Biochemist: The target is the bifunctional chorismate mutase/prephenate dehydratase (pheA) of Buchnera aphidicola subsp. Baizongia pistaciae.

Target sequence: MTLKNALLAFRNAINILDKNLINLLAKRKQLSLNIAHTKVKNNYPVRDIEREQMLLKNLTILGEKHFLNKKYIESLFSIILEDSVLTQKKWIKKYNLNKYKLEKISFLGSFGSYSHLAAQKYAKKHSKILTDKIYKNFSDVITSVEQQQSTYAILPIENQSSGLIIEVYKLLQKTPLFIIGNIYIHANHCLLAKKYTPILKIQKIYSHIQPFKQCSKFISLFPNWKLSNTTSTSEAIQHVAKENDNTIAALGNESYGELNKLEVIAKNISNKRNNITQFIILAQKKTYITNKKTHLKTIILISKKNENCEKIIRNILHKNKITLLKLKYYVTSKVLLEKIFFIEIENIYCIKHILKQFTIEIKCIKILGCF

Starting nanobody, numbered sequentially along the chain: QVQLVESGGGVVQPGRSLRLSCAASGFTFDDYSMGWYRQAPGKQRELVASIRSEGDFTRYAFSVKGRFTISRDNSKNTMYLQMNSLKPEDTAVYYCARGYSWADEYMFDVWGQGTQVTVSS

Here is the predicted structure of the unmutated complex.
Amino acid sequence: MTLKNALLAFRNAINILDKNLINLLAKRKQLSLNIAHTKVKNNYPVRDIEREQMLLKNLTILGEKHFLNKKYIESLFSIILEDSVLTQKKWIKKYNLNKYKLEKISFLGSFGSYSHLAAQKYAKKHSKILTDKIYKNFSDVITSVEQQQSTYAILPIENQSSGLIIEVYKLLQKTPLFIIGNIYIHANHCLLAKKYTPILKIQKIYSHIQPFKQCSKFISLFPNWKLSNTTSTSEAIQHVAKENDNTIAALGNESYGELNKLEVIAKNISNKRNNITQFIILAQKKTYITNKKTHLKTIILISKKNENCEKIIRNILHKNKITLLKLKYYVTSKVLLEKIFFIEIENIYCIKHILKQFTIEIKCIKILGCF
Amino acid sequence: QVQLVESGGGVVQPGRSLRLSCAASGFTFDDYSMGWYRQAPGKQRELVASIRSEGDFTRYAFSVKGRFTISRDNSKNTMYLQMNSLKPEDTAVYYCARGYSWADEYMFDVWGQGTQVTVSS
């Protein structure tokens, strides 16, 4: 056998072994993807340092039994493990983006309304990409989530100038959905007009009744302005945007004005600095809560006839050292003096032990959410 | 079937009063805010007044504040508009509407056929 023939035979044998090594690495990579599926389902972290260190230790022992250098095996499998971690991270990121593209958020309003802005703020806060679903009434908004047509609903519950939104509270009594979060929107009214509109040429202002009231000090500076009420600030903005008229303006939010190609003529024209609307998010599924999470908010509905229910509630909370964040109620019957209480509390632990006290002393209680 | 029916319109002299009624049927009346709108000839429909489902909050157009009073009786499924000190510029068709009114957002989805109010000297 010539030296050239022996060398060629060994090189061919190595080529076959190298093909097998590549096939095994590919199979290992596929198992790493299957592990990523399992980690997403169980909310496990991608990197497990203790597991990786144990694996490297076992592989070096196995390699030494086969006359392979310890440092050689450590280097080789460190590269393989880092590729596995990167592959899993990439797959989980892609999986999460695709999941959120299928999710929908329902609200009452129009494009550019404060409800729409609240939905966008919720999506951004939670790193979600949500499809908007707009409805004509609050009942349909809630039903869309109950029937799983949408994942989330967002609804206003209180505004600083107009108070409780009783219509929403009535629906919260009936729905099996859970409150999973809050969003707060500041109403900042702007004077909006066509580009290059001088403020002194403006003769007529369009808006809803409420912004006229909230901006009355600013409006009083221009006593010749005629005020025209619209059904919404969005309608006012659309009307001004549609007309080719440099003598009209609208009061509304900046974002919707910009969407309709209007220019902000004046900002921050409200009489009061803060007009905040609180929105809640509803979903089918409760928020997952660990026992170590701080500053949990629990929202509780209590119905009771006129028996000093507020004092009883405050006493139970005080005994258990629970912070009362918010207590609101409305009267359901003038004759019976029935009240429905909505209570927001802060605690460190789940309130399951305290619910027993509430049930004993208060006949009707419903937990609307803990987040 | 959801229905809103206005009544109480008519012809009246300036300075006099009228009371409009809106009868509601086919839905749970006290789950909704209600509103009065008006449309004068050649003008857009405008909000006159609104009232929340429990009657606990009312709002008025600047042009009618102090003269008009909105109210509701949830036991009768009826909303009212008391119009005092009527002026010729109050001449319009007045519409009843059902929906929601909160903060700076109003969404009305059901409308009545309207009732004519004419104020002439």

Structural biologist: Every structure and binding effect here is computed, not measured.

Biochemist: In the binder's CDR3, A103 rests against target N159, and its backbone hydrogen-bonds to target S162. Is A103R likely to hurt the interaction?

Structural biologist: Yes, it is predicted to hurt. No reliable pose emerges, so I can only infer that arginine is too bulky here.

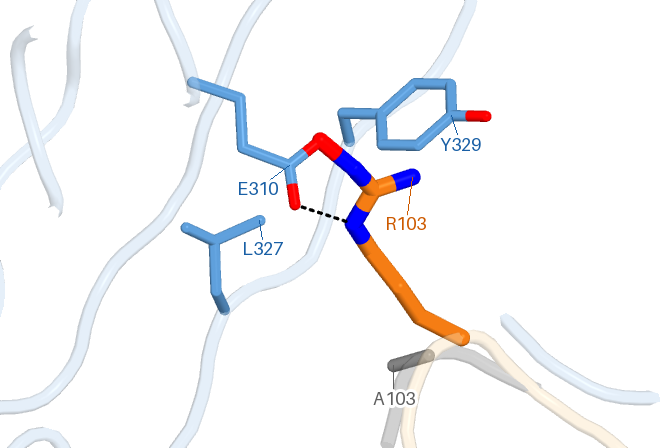
A103R (old side chain gray, new orange) with target E310, L327 and Y329 (blue), the old binder overlaid on the new pose. Dashes in these pictures mark polar contacts in a single prediction; only those that persist from model to model count as bonds in the text.

Biochemist: True or false: A103N, replacing the same alanine, strengthens binding.

Structural biologist: False; predicted binding gets weaker. The binder's placement is again uncertain, but asparagine is neutral, so size seems a likelier problem than charge.

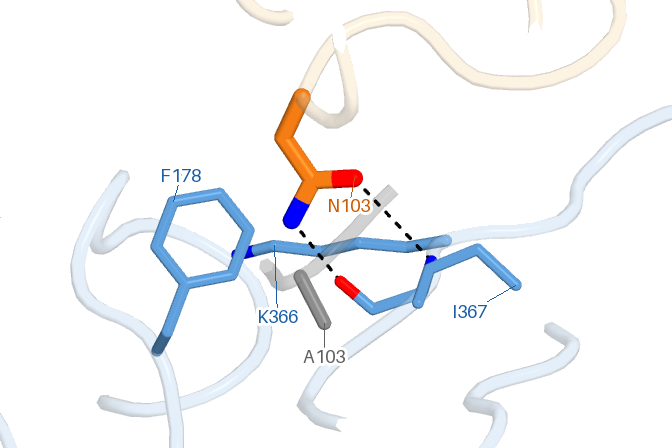
A103N with target F178, K366 and I367, the old binder overlaid on the new pose.

Biochemist: Does A103H bind more tightly than the running best?

Structural biologist: No; modelled binding is weaker, with no trustworthy contacts to interpret. The ring may also need too much room, and alanine stays.

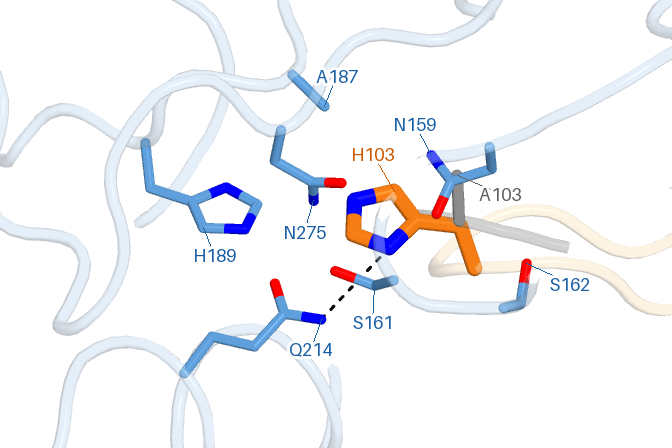
A103H with target N159, S161, S162 and H189.

Biochemist: Does binding get worse or better with A103G?

Structural biologist: Better, the predictions say, and this becomes the running best. Glycine gives up the contact with target N159 but keeps the backbone bond to S162. Having no side chain probably eases a cramped fit or lets the loop bend more comfortably.

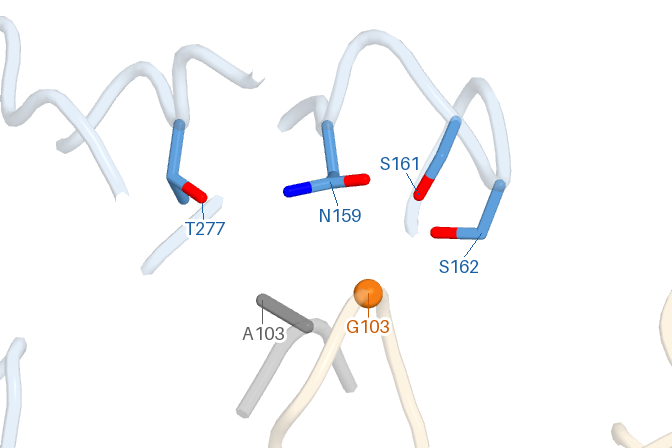
A103G with target N159, S161, S162 and T277.

Biochemist: Next door, binder D104 just grazes target H189. Does D104H show enhanced affinity?

Structural biologist: No, predicted affinity is comparable, so aspartate stays. Histidine leans on target A187, while binder S53 loses its backbone bond to target E167, perhaps cancelling any gain.

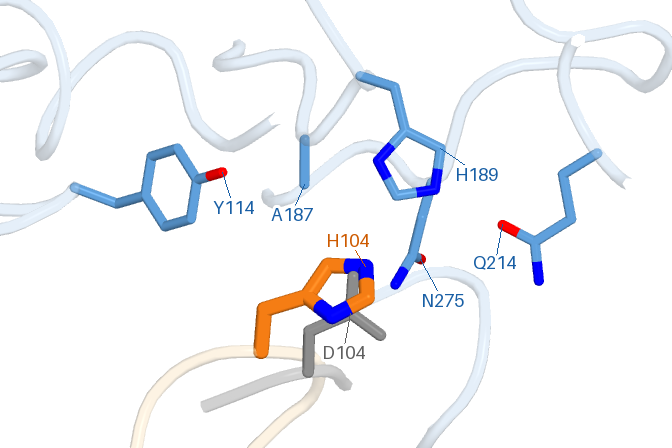
D104H with target Y114, A187 and H189.

Biochemist: In CDR2, R59 only brushes target Q210. Would an R59D candidate lose grip?

Structural biologist: No, its grip is expected to tighten greatly. Aspartate hydrogen-bonds to target Q210 and forms a salt bridge with target K213. Reversing the charge near that lysine probably turns repulsion into attraction. R59D joins A103G in the running best.

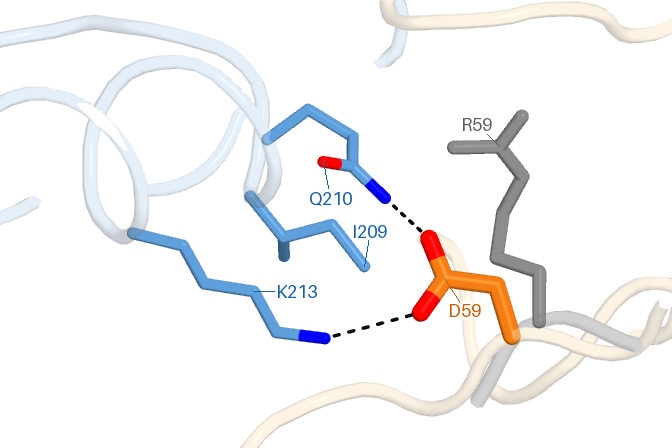
R59D with target I209, Q210 and K213.

Biochemist: Y32 in CDR1 makes marginal contact with target N137 and E167. Is Y32G likely to hurt?

Structural biologist: Yes, predicted binding suffers badly. Glycine still skims target E167, and the direct contacts hardly explain so large a drop. However, binder S33 loses its backbone bond to E167, and binder D31 switches its salt bridge from target K174 to K170. The tyrosine may hold CDR1 in shape.

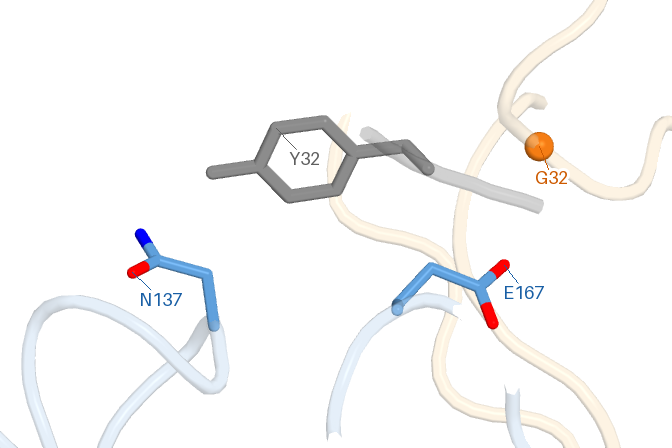
Y32G with target N137 and E167.

Biochemist: True or false: Y32S, at that same tyrosine, strengthens binding.

Structural biologist: False; computed binding gets much weaker, so tyrosine stays. Serine scarcely reaches target E167, and the same neighboring bonds disappear. A small polar side chain apparently cannot replace the ring's support.

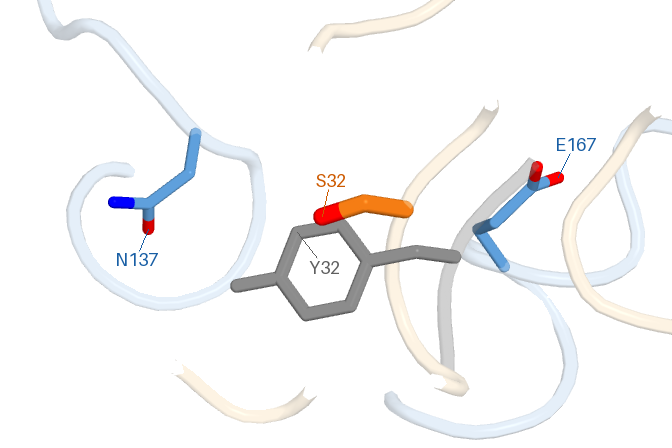
Y32S with target N137 and E167.

Biochemist: R52 in CDR2 lies against target S162 and hydrogen-bonds to the backbone of S162 and L164. Does R52N bind more tightly than the running best?

Structural biologist: No, predicted binding is essentially unchanged, and arginine stays. Asparagine only grazes target I166 and E167, and the pose shifts. Binder D59 loses its salt bridge, while framework Q44 and L47 gain hydrogen bonds to target H239 and T231, respectively, which may compensate.

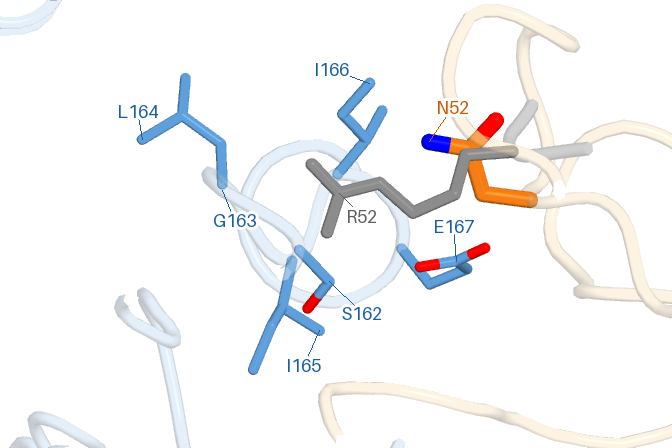
R52N with target S162, L164, I166 and E167.

Biochemist: M107 in CDR3 sits against target L108 and G109. Is binding worse or better with M107F?

Structural biologist: Most likely neither, by the predictions, so the mutation is not kept. Phenylalanine covers the same target residues, apparently offering little beyond what methionine provides.

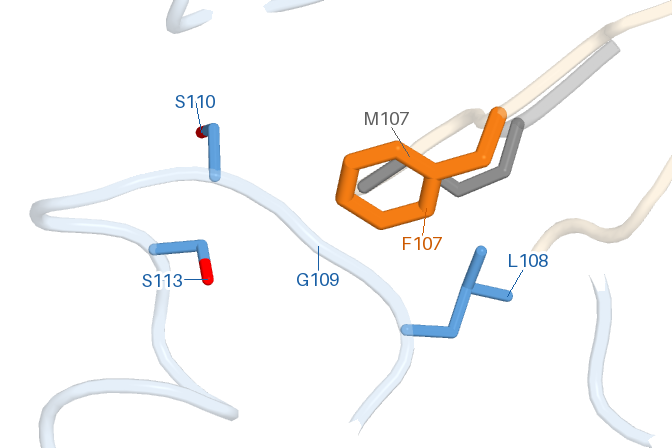
M107F with target L108, G109, S110 and S113.

Biochemist: Does M107W show enhanced affinity over the running best?

Structural biologist: Yes, predicted affinity is enhanced. Tryptophan retains target L108 and G109 and extends to S110 and S113. Its broader ring plausibly lies across these small loop residues, covering surface that methionine and phenylalanine miss. M107W is carried forward.

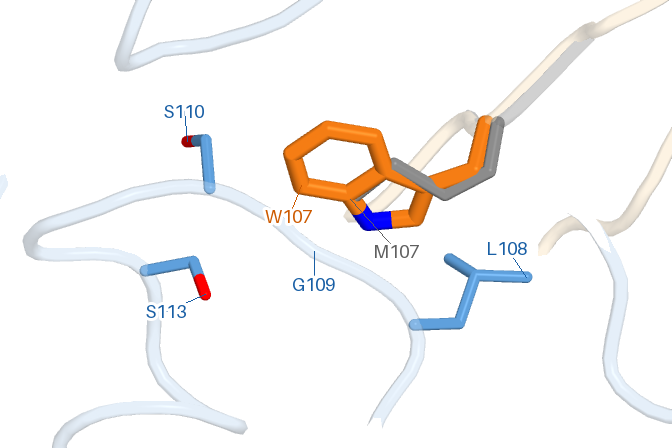
M107W with target L108, G109, S110 and S113.

Biochemist: E54 in CDR2 touches target I166 and T332 and forms a salt bridge with K170. Would an E54Y candidate lose grip?

Structural biologist: No, its modelled grip stays about the same, and glutamate is retained. Tyrosine hydrogen-bonds to target K170 and settles against Y330, V331 and T332, so new packing may offset the lost charge pair.

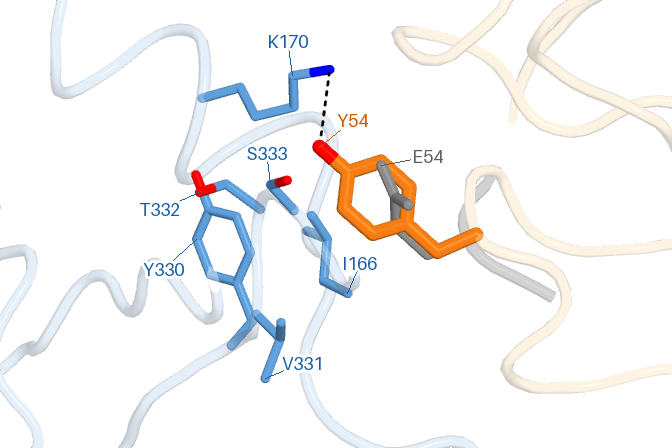
E54Y with target K170, Y330, V331 and T332.

Biochemist: Binder D104 now contacts target H189, Q210 and P211. Is D104L likely to hurt?

Structural biologist: No, the predicted interaction is much the same, so aspartate stays. Leucine meets target Y114, A187, H189 and Q214. As with histidine, one set of contacts seems to substitute for another.

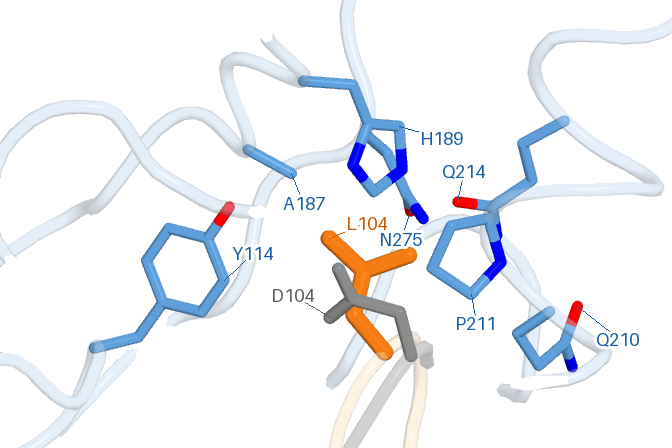
D104L with target Y114, A187, H189 and Q214.

Biochemist: Back to binder E54, paired with target K170. True or false: E54L strengthens binding.

Structural biologist: False; predicted binding is essentially unchanged, and the mutation is set aside. Leucine nestles against target I166 and Y330. As with E54Y, binder D30 picks up a salt bridge to target K170, which may make the glutamate dispensable.

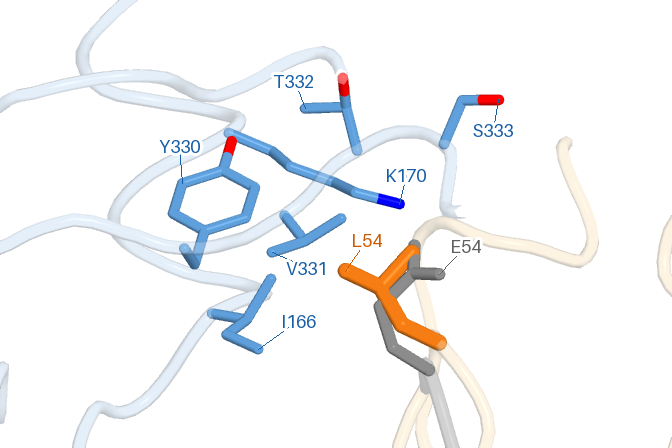
E54L with target I166, K170 and Y330.

Biochemist: Which candidate ranks highest overall?

Structural biologist: The one combining R59D, A103G and M107W. It has a confidently modelled interface and is predicted to bind far better than the start.

Its sequence: QVQLVESGGGVVQPGRSLRLSCAASGFTFDDYSMGWYRQAPGKQRELVASIRSEGDFTDYAFSVKGRFTISRDNSKNTMYLQMNSLKPEDTAVYYCARGYSWGDEYWFDVWGQGTQVTVSS

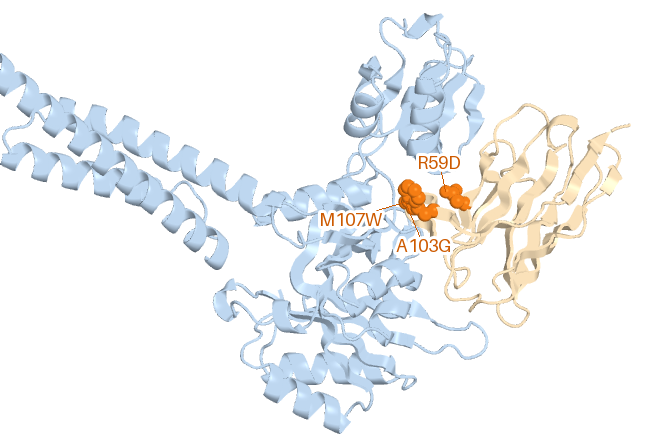
The whole complex, target pale blue and binder pale orange, with R59D, A103G and M107W as orange spheres.

Biochemist: What does this target want from a binder?

Structural biologist: The predictions favor an acidic side chain at binder position 59, facing target K213; glycine at 103, bonding through its backbone to target S162 and Q210; and a broad aromatic ring at 107, over target L108 to S110 and S113. They also favor keeping binder Y32, which hydrogen-bonds to target N137 in the final model.

Around these, binder Y100 and W102 bring aromatic rings against target F138, while binder S33 and S53 hydrogen-bond to target E167, though no mutation tests their importance. Binder positions 52, 54 and 104 tolerate the replacements tried without gaining from them. The predictions argue against anything larger than alanine at 103, arginine at 59, and small residues at 32, even where that tyrosine seems to touch very little.